The target is a VOC family protein from the TACK group.

Target sequence: MGIENDDGGVSEHSKKGKTTQRTGVSSTKFLPLIRTPPMMDRKSQSKYKPEWNNAVSPYLMVGSIEEEVDFLKNVFDAEVVELNKRPDGSVFHGEVRIDDSVVMIGQARKDWPATRAHVHVYVRDVDRVYKRAVTNGAANLKEPEDRSYGNREGGFTDPSGNQWWIAQFIIEMSEKDVPRN

Starting minibinder sequence: RISLPDVDFENPRDLALFEAYYEKLLAILEQLIDSAASSESNDVYRGIQIFSVLANLRRMERRYEDYLEARRQ

None of these binders has been made or assayed, so every structure and binding effect is a prediction.

## Mutant 1

With Leu17→Tyr and Glu19→Arg in the binder's first helix and Arg59→Tyr in its second, engagement with the target likely fades. Leu17 lies against the target's Ser174, Glu175 and Val178, whereas tyrosine meets Met173 and Val178. Arg19 only grazes target Phe30, and Tyr59 keeps arginine's contact with target Phe169. The binder shifts and loses the salt bridge from its Arg13 to target Glu175, perhaps because the bulkier ring at 17 fits poorly. The starting design remains the incumbent.

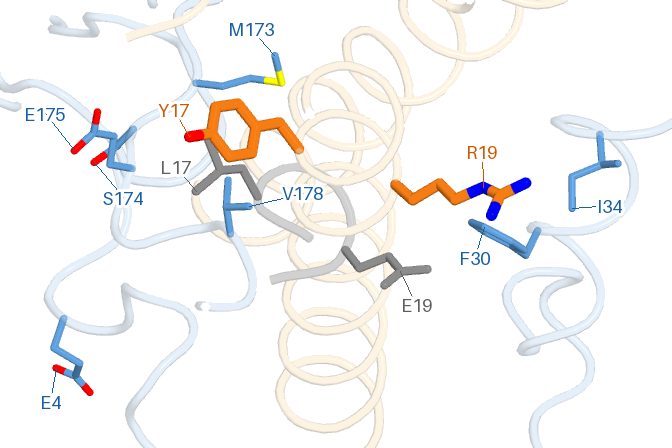
Leu17→Tyr and Glu19→Arg near target Phe30, Met173, Glu175 and Val178, with old side chains gray, new ones orange and target residues blue. In every panel, a dashed line is a polar contact in that particular model; the text follows the consensus of the predictions, so the two can differ.

## Mutant 2

Leu17→His, Phe18→Ile, Asn56→Ile and Glu65→Tyr leave predicted affinity far below the incumbent's. No reliable bound arrangement emerges, so only the old contacts offer clues. Asn56, in the second helix, hydrogen-bonds to target Asn151 and the backbone of Tyr149, which an isoleucine side chain cannot do. That is a plausible cause, though the other replacements also alter interface residues.

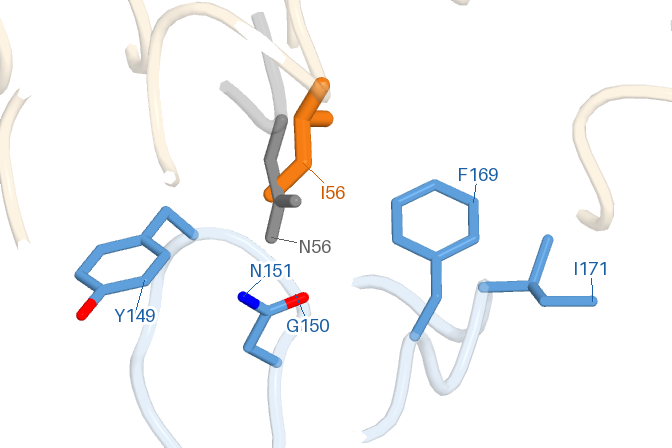
Asn56→Ile among target Tyr149, Asn151, Phe169 and Ile171.

## Mutant 3

The mutant carrying Arg1→Met, Ser3→Arg, Glu65→Ala and Arg72→Ala is predicted to preserve affinity. In the binder's N-terminal loop, two glancing contacts become firmer: Met1 rests on target Glu172, and Arg3 forms a salt bridge with it. In the second helix, Ala65 gives up contact with target Leu33 and a salt bridge to Arg35, while position 72 stays clear of the target. Gains and losses may cancel, and the incumbent stays.

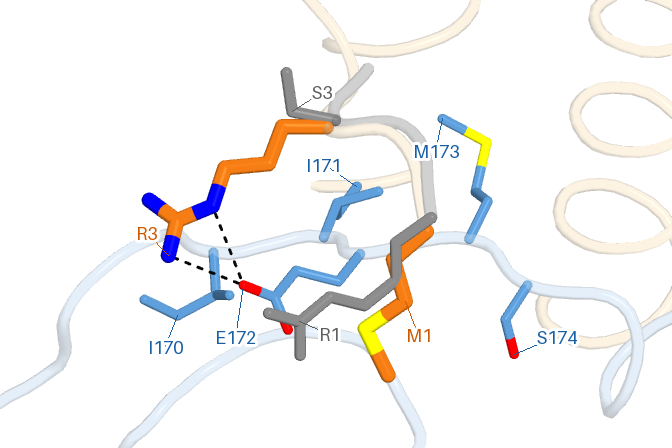
Ser3→Arg and Arg1→Met beside target Glu172 and Met173.

## Mutant 4

With Ser3→Phe, Phe18→Trp and Ala55→Leu in place, the binder is expected to underperform the incumbent. Yet each larger side chain adds contact: Phe3 with target Ile170 and Glu172, Trp18 with Phe30 as well as Met173, and Leu55, in the second helix, with Tyr122. Binder Leu17 loses target Val178, but the contacts do not clearly explain the decline.

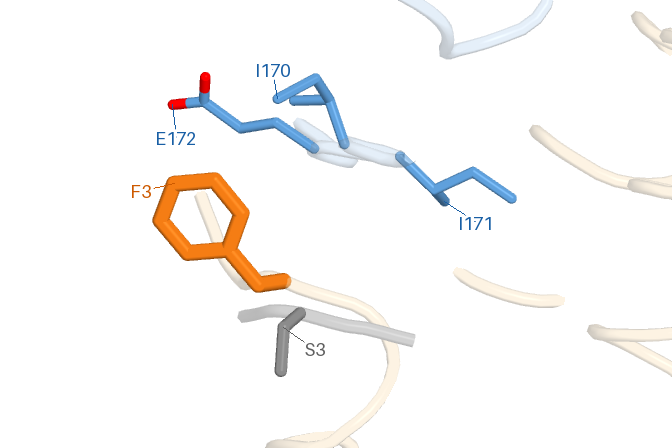
Ser3→Phe next to target Ile170, Ile171 and Glu172.

## Mutant 5

Under Ala20→Gly, engagement likely holds steady. Alanine's methyl group, on the first helix, sits against target Asp177 and Val178, while glycine only skims Asp177 and Pro179. That small contact seems dispensable, but removing it offers no advantage, so alanine stays.

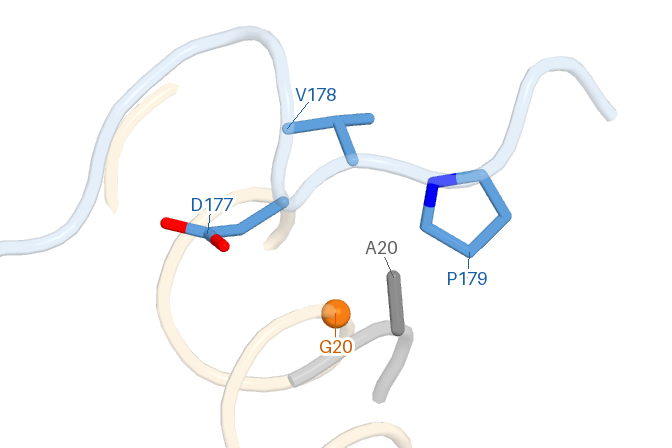
Ala20→Gly facing target Asp177, Val178 and Pro179.

## Mutant 6

Phe18→Tyr, Tyr21→Phe and Tyr22→Leu, all in the first helix, roughly retain the incumbent's predicted affinity. Tyr18 loosens the contact with target Met173, and Leu22 finds a new one with Phe30. Lacking a hydroxyl, Phe21 loses the hydrogen bond to the backbone of target Gly150 but still covers Ile171 and Met173. The ring may matter more than the hydroxyl. The incumbent is unchanged.

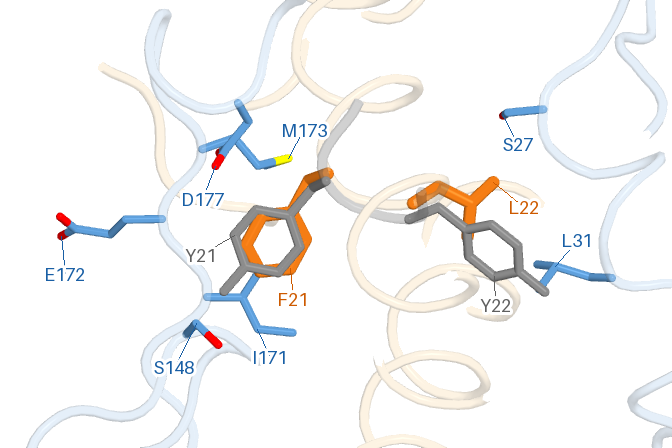
Tyr21→Phe and Tyr22→Leu with target Leu31, Ile171, Met173 and Asp177.

## Mutant 7

Ile2→Leu is modelled as affinity-preserving. This loop residue holds target Met173 through a hydrogen bond between backbones, which either side chain allows. Leucine adds a nonpolar contact with the same methionine, without evident benefit, and is not adopted.

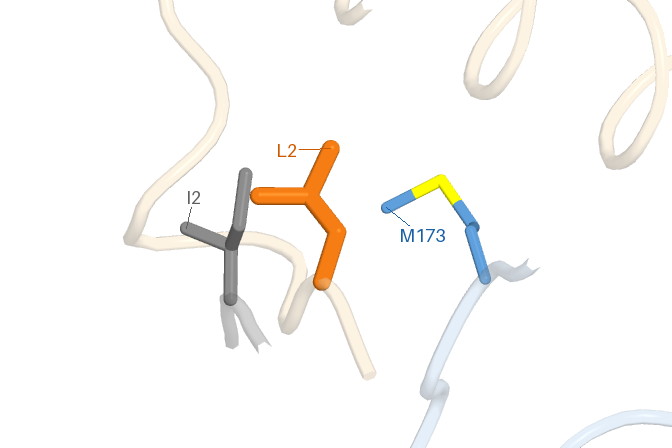
Ile2→Leu alongside target Met173.

## Mutant 8

With Glu30→Asp, Gln49→His and Phe51→Leu, the binder is predicted to fall far short of the incumbent. Its placement on the target becomes uncertain. In the incumbent's second helix, Gln49 touches target Tyr149 and Phe51 lies against His120 and Tyr122, while Glu30 in the first helix has no lasting contact. Losing a flat ring beside two target rings could be costly, although no replacement is tested alone.

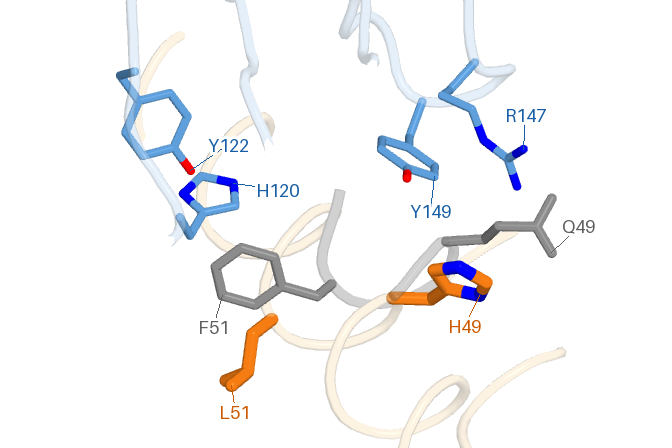
Gln49→His and Phe51→Leu near target His120, Tyr122, Arg147 and Tyr149.

## Mutant 9

The Phe18→Met mutant's engagement is likely unchanged. Methionine, flexible and nonpolar, takes over the contact with target Met173, suggesting that this first-helix position does not need a ring. With nothing gained overall, Phe18 stays.

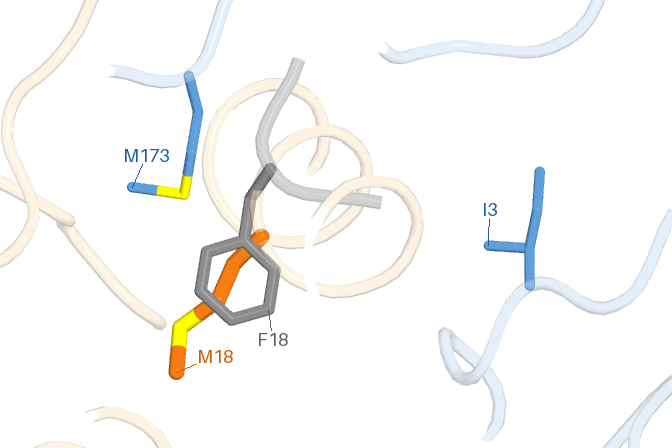
Phe18→Met with target Ile3 and Met173.

## Mutant 10

Leu25→Val, Ile48→Thr and Arg62→Tyr sharply diminish predicted affinity relative to the incumbent. Val25 in the first helix still reaches target Tyr149, and Thr48 in the second still reaches Trp165, but both offer these rings less nonpolar surface. Tyr62 loses arginine's hydrogen bond to target Thr36, and binder Gln49 comes away from Tyr149. Any of these could contribute, and the mutant is dropped.

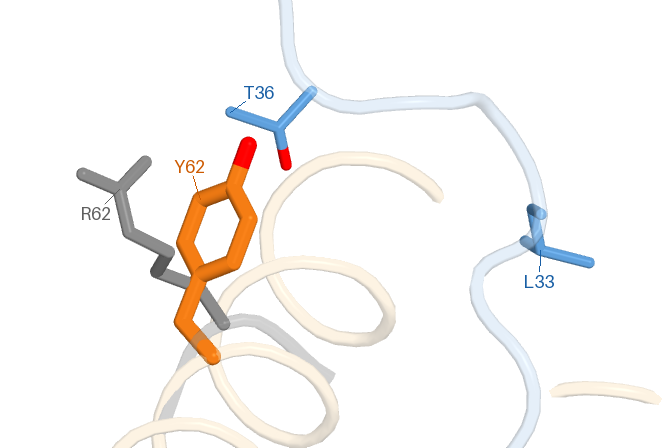
Arg62→Tyr near target Leu33 and Thr36.

## Mutant 11

The combination of Ser3→Lys, Ala16→Arg and Asp43→Ser is predicted to enhance affinity. Lys3 lies along target Glu172, which serine only brushed. Arg16 reaches from the first helix to form a salt bridge with target Glu175, where alanine made no steady contact. Position 43, in a loop, has no lasting target partner before or after.

All three replacements make the binder more positive, which plausibly suits this acidic stretch of the target. The binder also repositions, however, and an arginine at 3 brought no net gain in mutant 3, so credit cannot be assigned. This mutant becomes the incumbent.

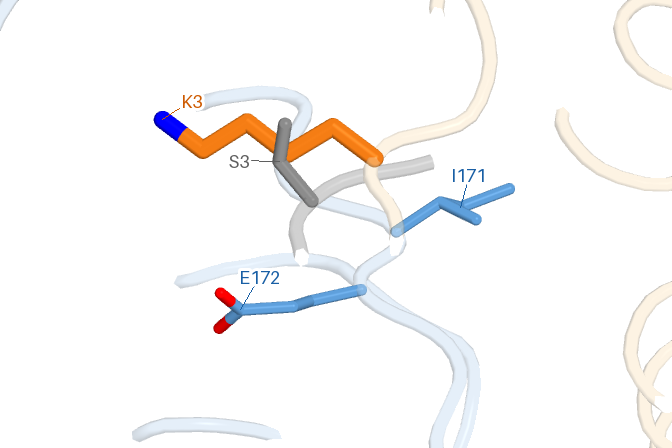
Ser3→Lys beside target Ile171 and Glu172.

## Mutant 12

With Leu15→Met, Tyr21→Phe and Gln49→Ala, the binder is expected to match the new incumbent. Met15, in the first helix, drops a faint contact with target Gly24 and Val25. Phe21 again forfeits the bond to target Gly150 but keeps Ile171, Met173 and Asp177 and adds Tyr149. As the binder shifts, Ala49 settles against that tyrosine, which glutamine was only grazing. The hydroxyl at 21 again looks optional, and the incumbent stands.

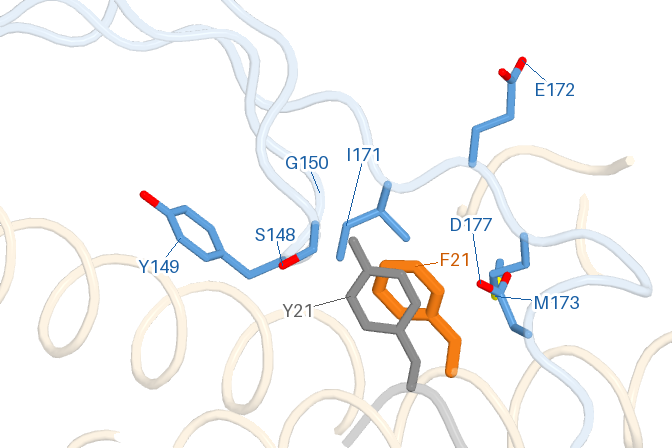
Tyr21→Phe amid target Tyr149, Gly150, Ile171, Met173 and Asp177.

## Mutant 13

With Glu19→Ser, Tyr21→Ile and Arg58→Lys, engagement likely fades steeply. The binder moves, Ser19 meets target Phe30, and Lys58 in the second helix skims Ile34, whereas arginine sat near the like-charged Arg35. Ile21 keeps target Met173 and Asp177 but loses Ile171 and the Gly150 bond. Since phenylalanine is tolerated here, the missing ring is a reasonable suspect, though not an isolated one. The incumbent is kept.

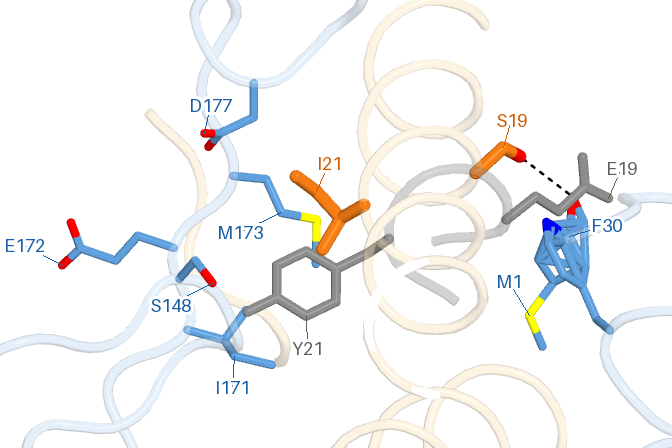
Tyr21→Ile and Glu19→Ser with target Phe30, Ile171, Met173 and Asp177.

## Mutant 14

Arg1→Ser, Tyr45→Glu, Gln49→Ala and Val53→Thr improve predicted affinity over the incumbent. Ser1 exchanges a salt bridge with target Glu172 for a hydrogen bond. In the second helix, Glu45 turns tyrosine's simple contact with target Lys142 into a salt bridge while still touching Trp165. Ala49 nestles against target Tyr149, and Thr53 keeps valine's contact with it.

The binder shifts, bringing its Ile48 onto target His120 and breaking its Tyr21 bond to Gly150. The new charge pair is an appealing explanation, but the gain belongs to the group, and Ala49 was also present in the neutral mutant 12. All four replacements carry forward into the new incumbent.

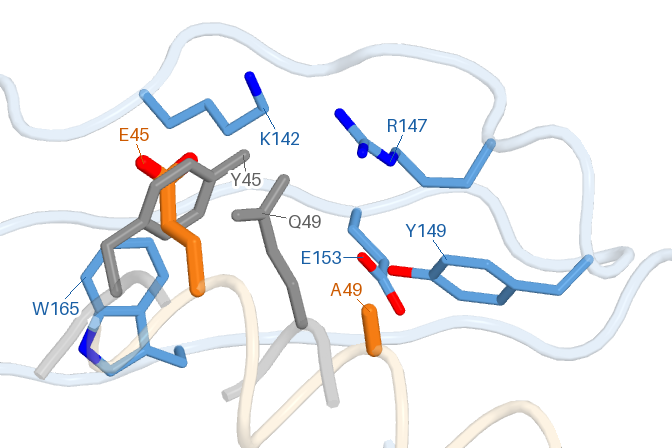
Tyr45→Glu and Gln49→Ala facing target Lys142, Tyr149 and Trp165.

## Mutant 15

Glu30→Arg is modelled as affinity-enhancing. On the binder's first helix, glutamate only brushes target Lys16 and Gly17, and arginine has no persistent partner. The contacts do not explain this gain, although the replacement alone produces it. An effect on overall charge or on the helix itself is possible. The mutant becomes the incumbent.

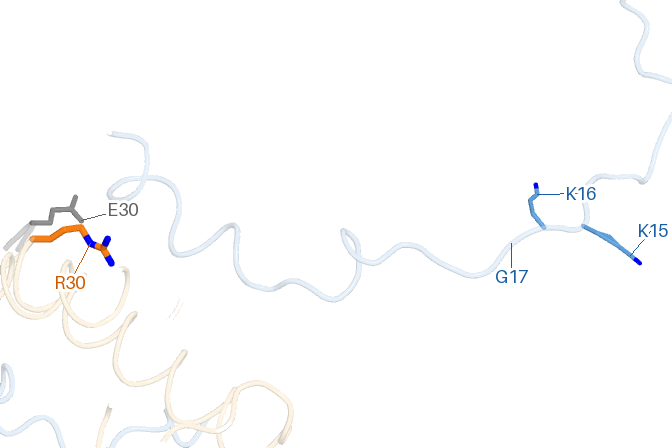
Glu30→Arg with target Lys15, Lys16 and Gly17.

## Mutant 16

With Tyr22→Glu, Lys24→Arg and Glu61→Pro, the binder is expected to underperform the incumbent badly. Glu22 loses light contacts with target Lys29 and Leu33, and Arg24 fails to keep lysine's salt bridge to Asp177. Pro61 gives up target Ile34 and, lacking a backbone amide hydrogen, may distort the second helix. The binder shifts, and its Ser1 lets go of target Glu172. None of these replacements is kept.

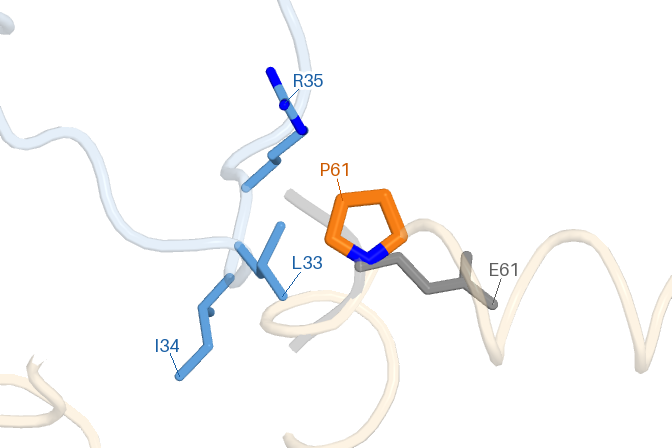
Glu61→Pro near target Leu33, Ile34 and Arg35, with the old binder overlaid on the new pose.

## What the predictions favor

The best design is mutant 15, which also carries the replacements of mutants 11 and 14. It is predicted to bind far better than the starting design, through a confidently modelled interface.

Final sequence: SIKLPDVDFENPRDLRLFEAYYEKLLAILRQLIDSAASSESNSVERGIAIFSTLANLRRMERRYEDYLEARRQ

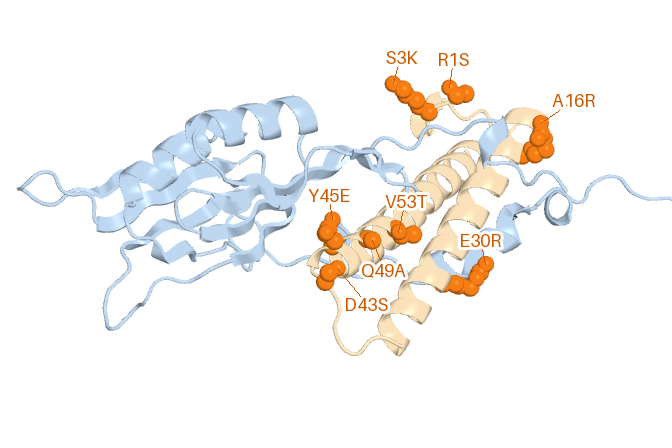
The whole final complex, with the target pale blue, the binder pale orange and side chains that differ from the start as orange spheres.

The predictions favor a nonpolar core around the target's Ile171 and Met173, supplied by binder Leu4, Phe18, Tyr21 and Met60. Position 21 appears to want an aromatic ring, with or without a hydroxyl, while 18 accepts methionine and 2 contributes a backbone hydrogen bond. Along the second helix, the favored design sets Ile48 and Phe51 against target Trp165, His120 and Tyr122, and the small Ala49 and Thr53 against Tyr149. Binder Ser52 and Asn56 provide hydrogen bonds to target Glu153, Asn151 and the Tyr149 backbone.

Around this core, the predictions favor complementary charges: binder Arg13 and Arg16 for target Glu175, Lys24 for Asp177, and Glu45 for Lys142. They also favor arginine at binder position 30, for reasons the contacts leave open.

The cautions all come from grouped replacements and are therefore tentative. The predictions discourage removing the rings at binder positions 21 and 51, making 56 nonpolar, shrinking 25 and 48, putting proline in the second helix, and adding bulk merely to gain contact.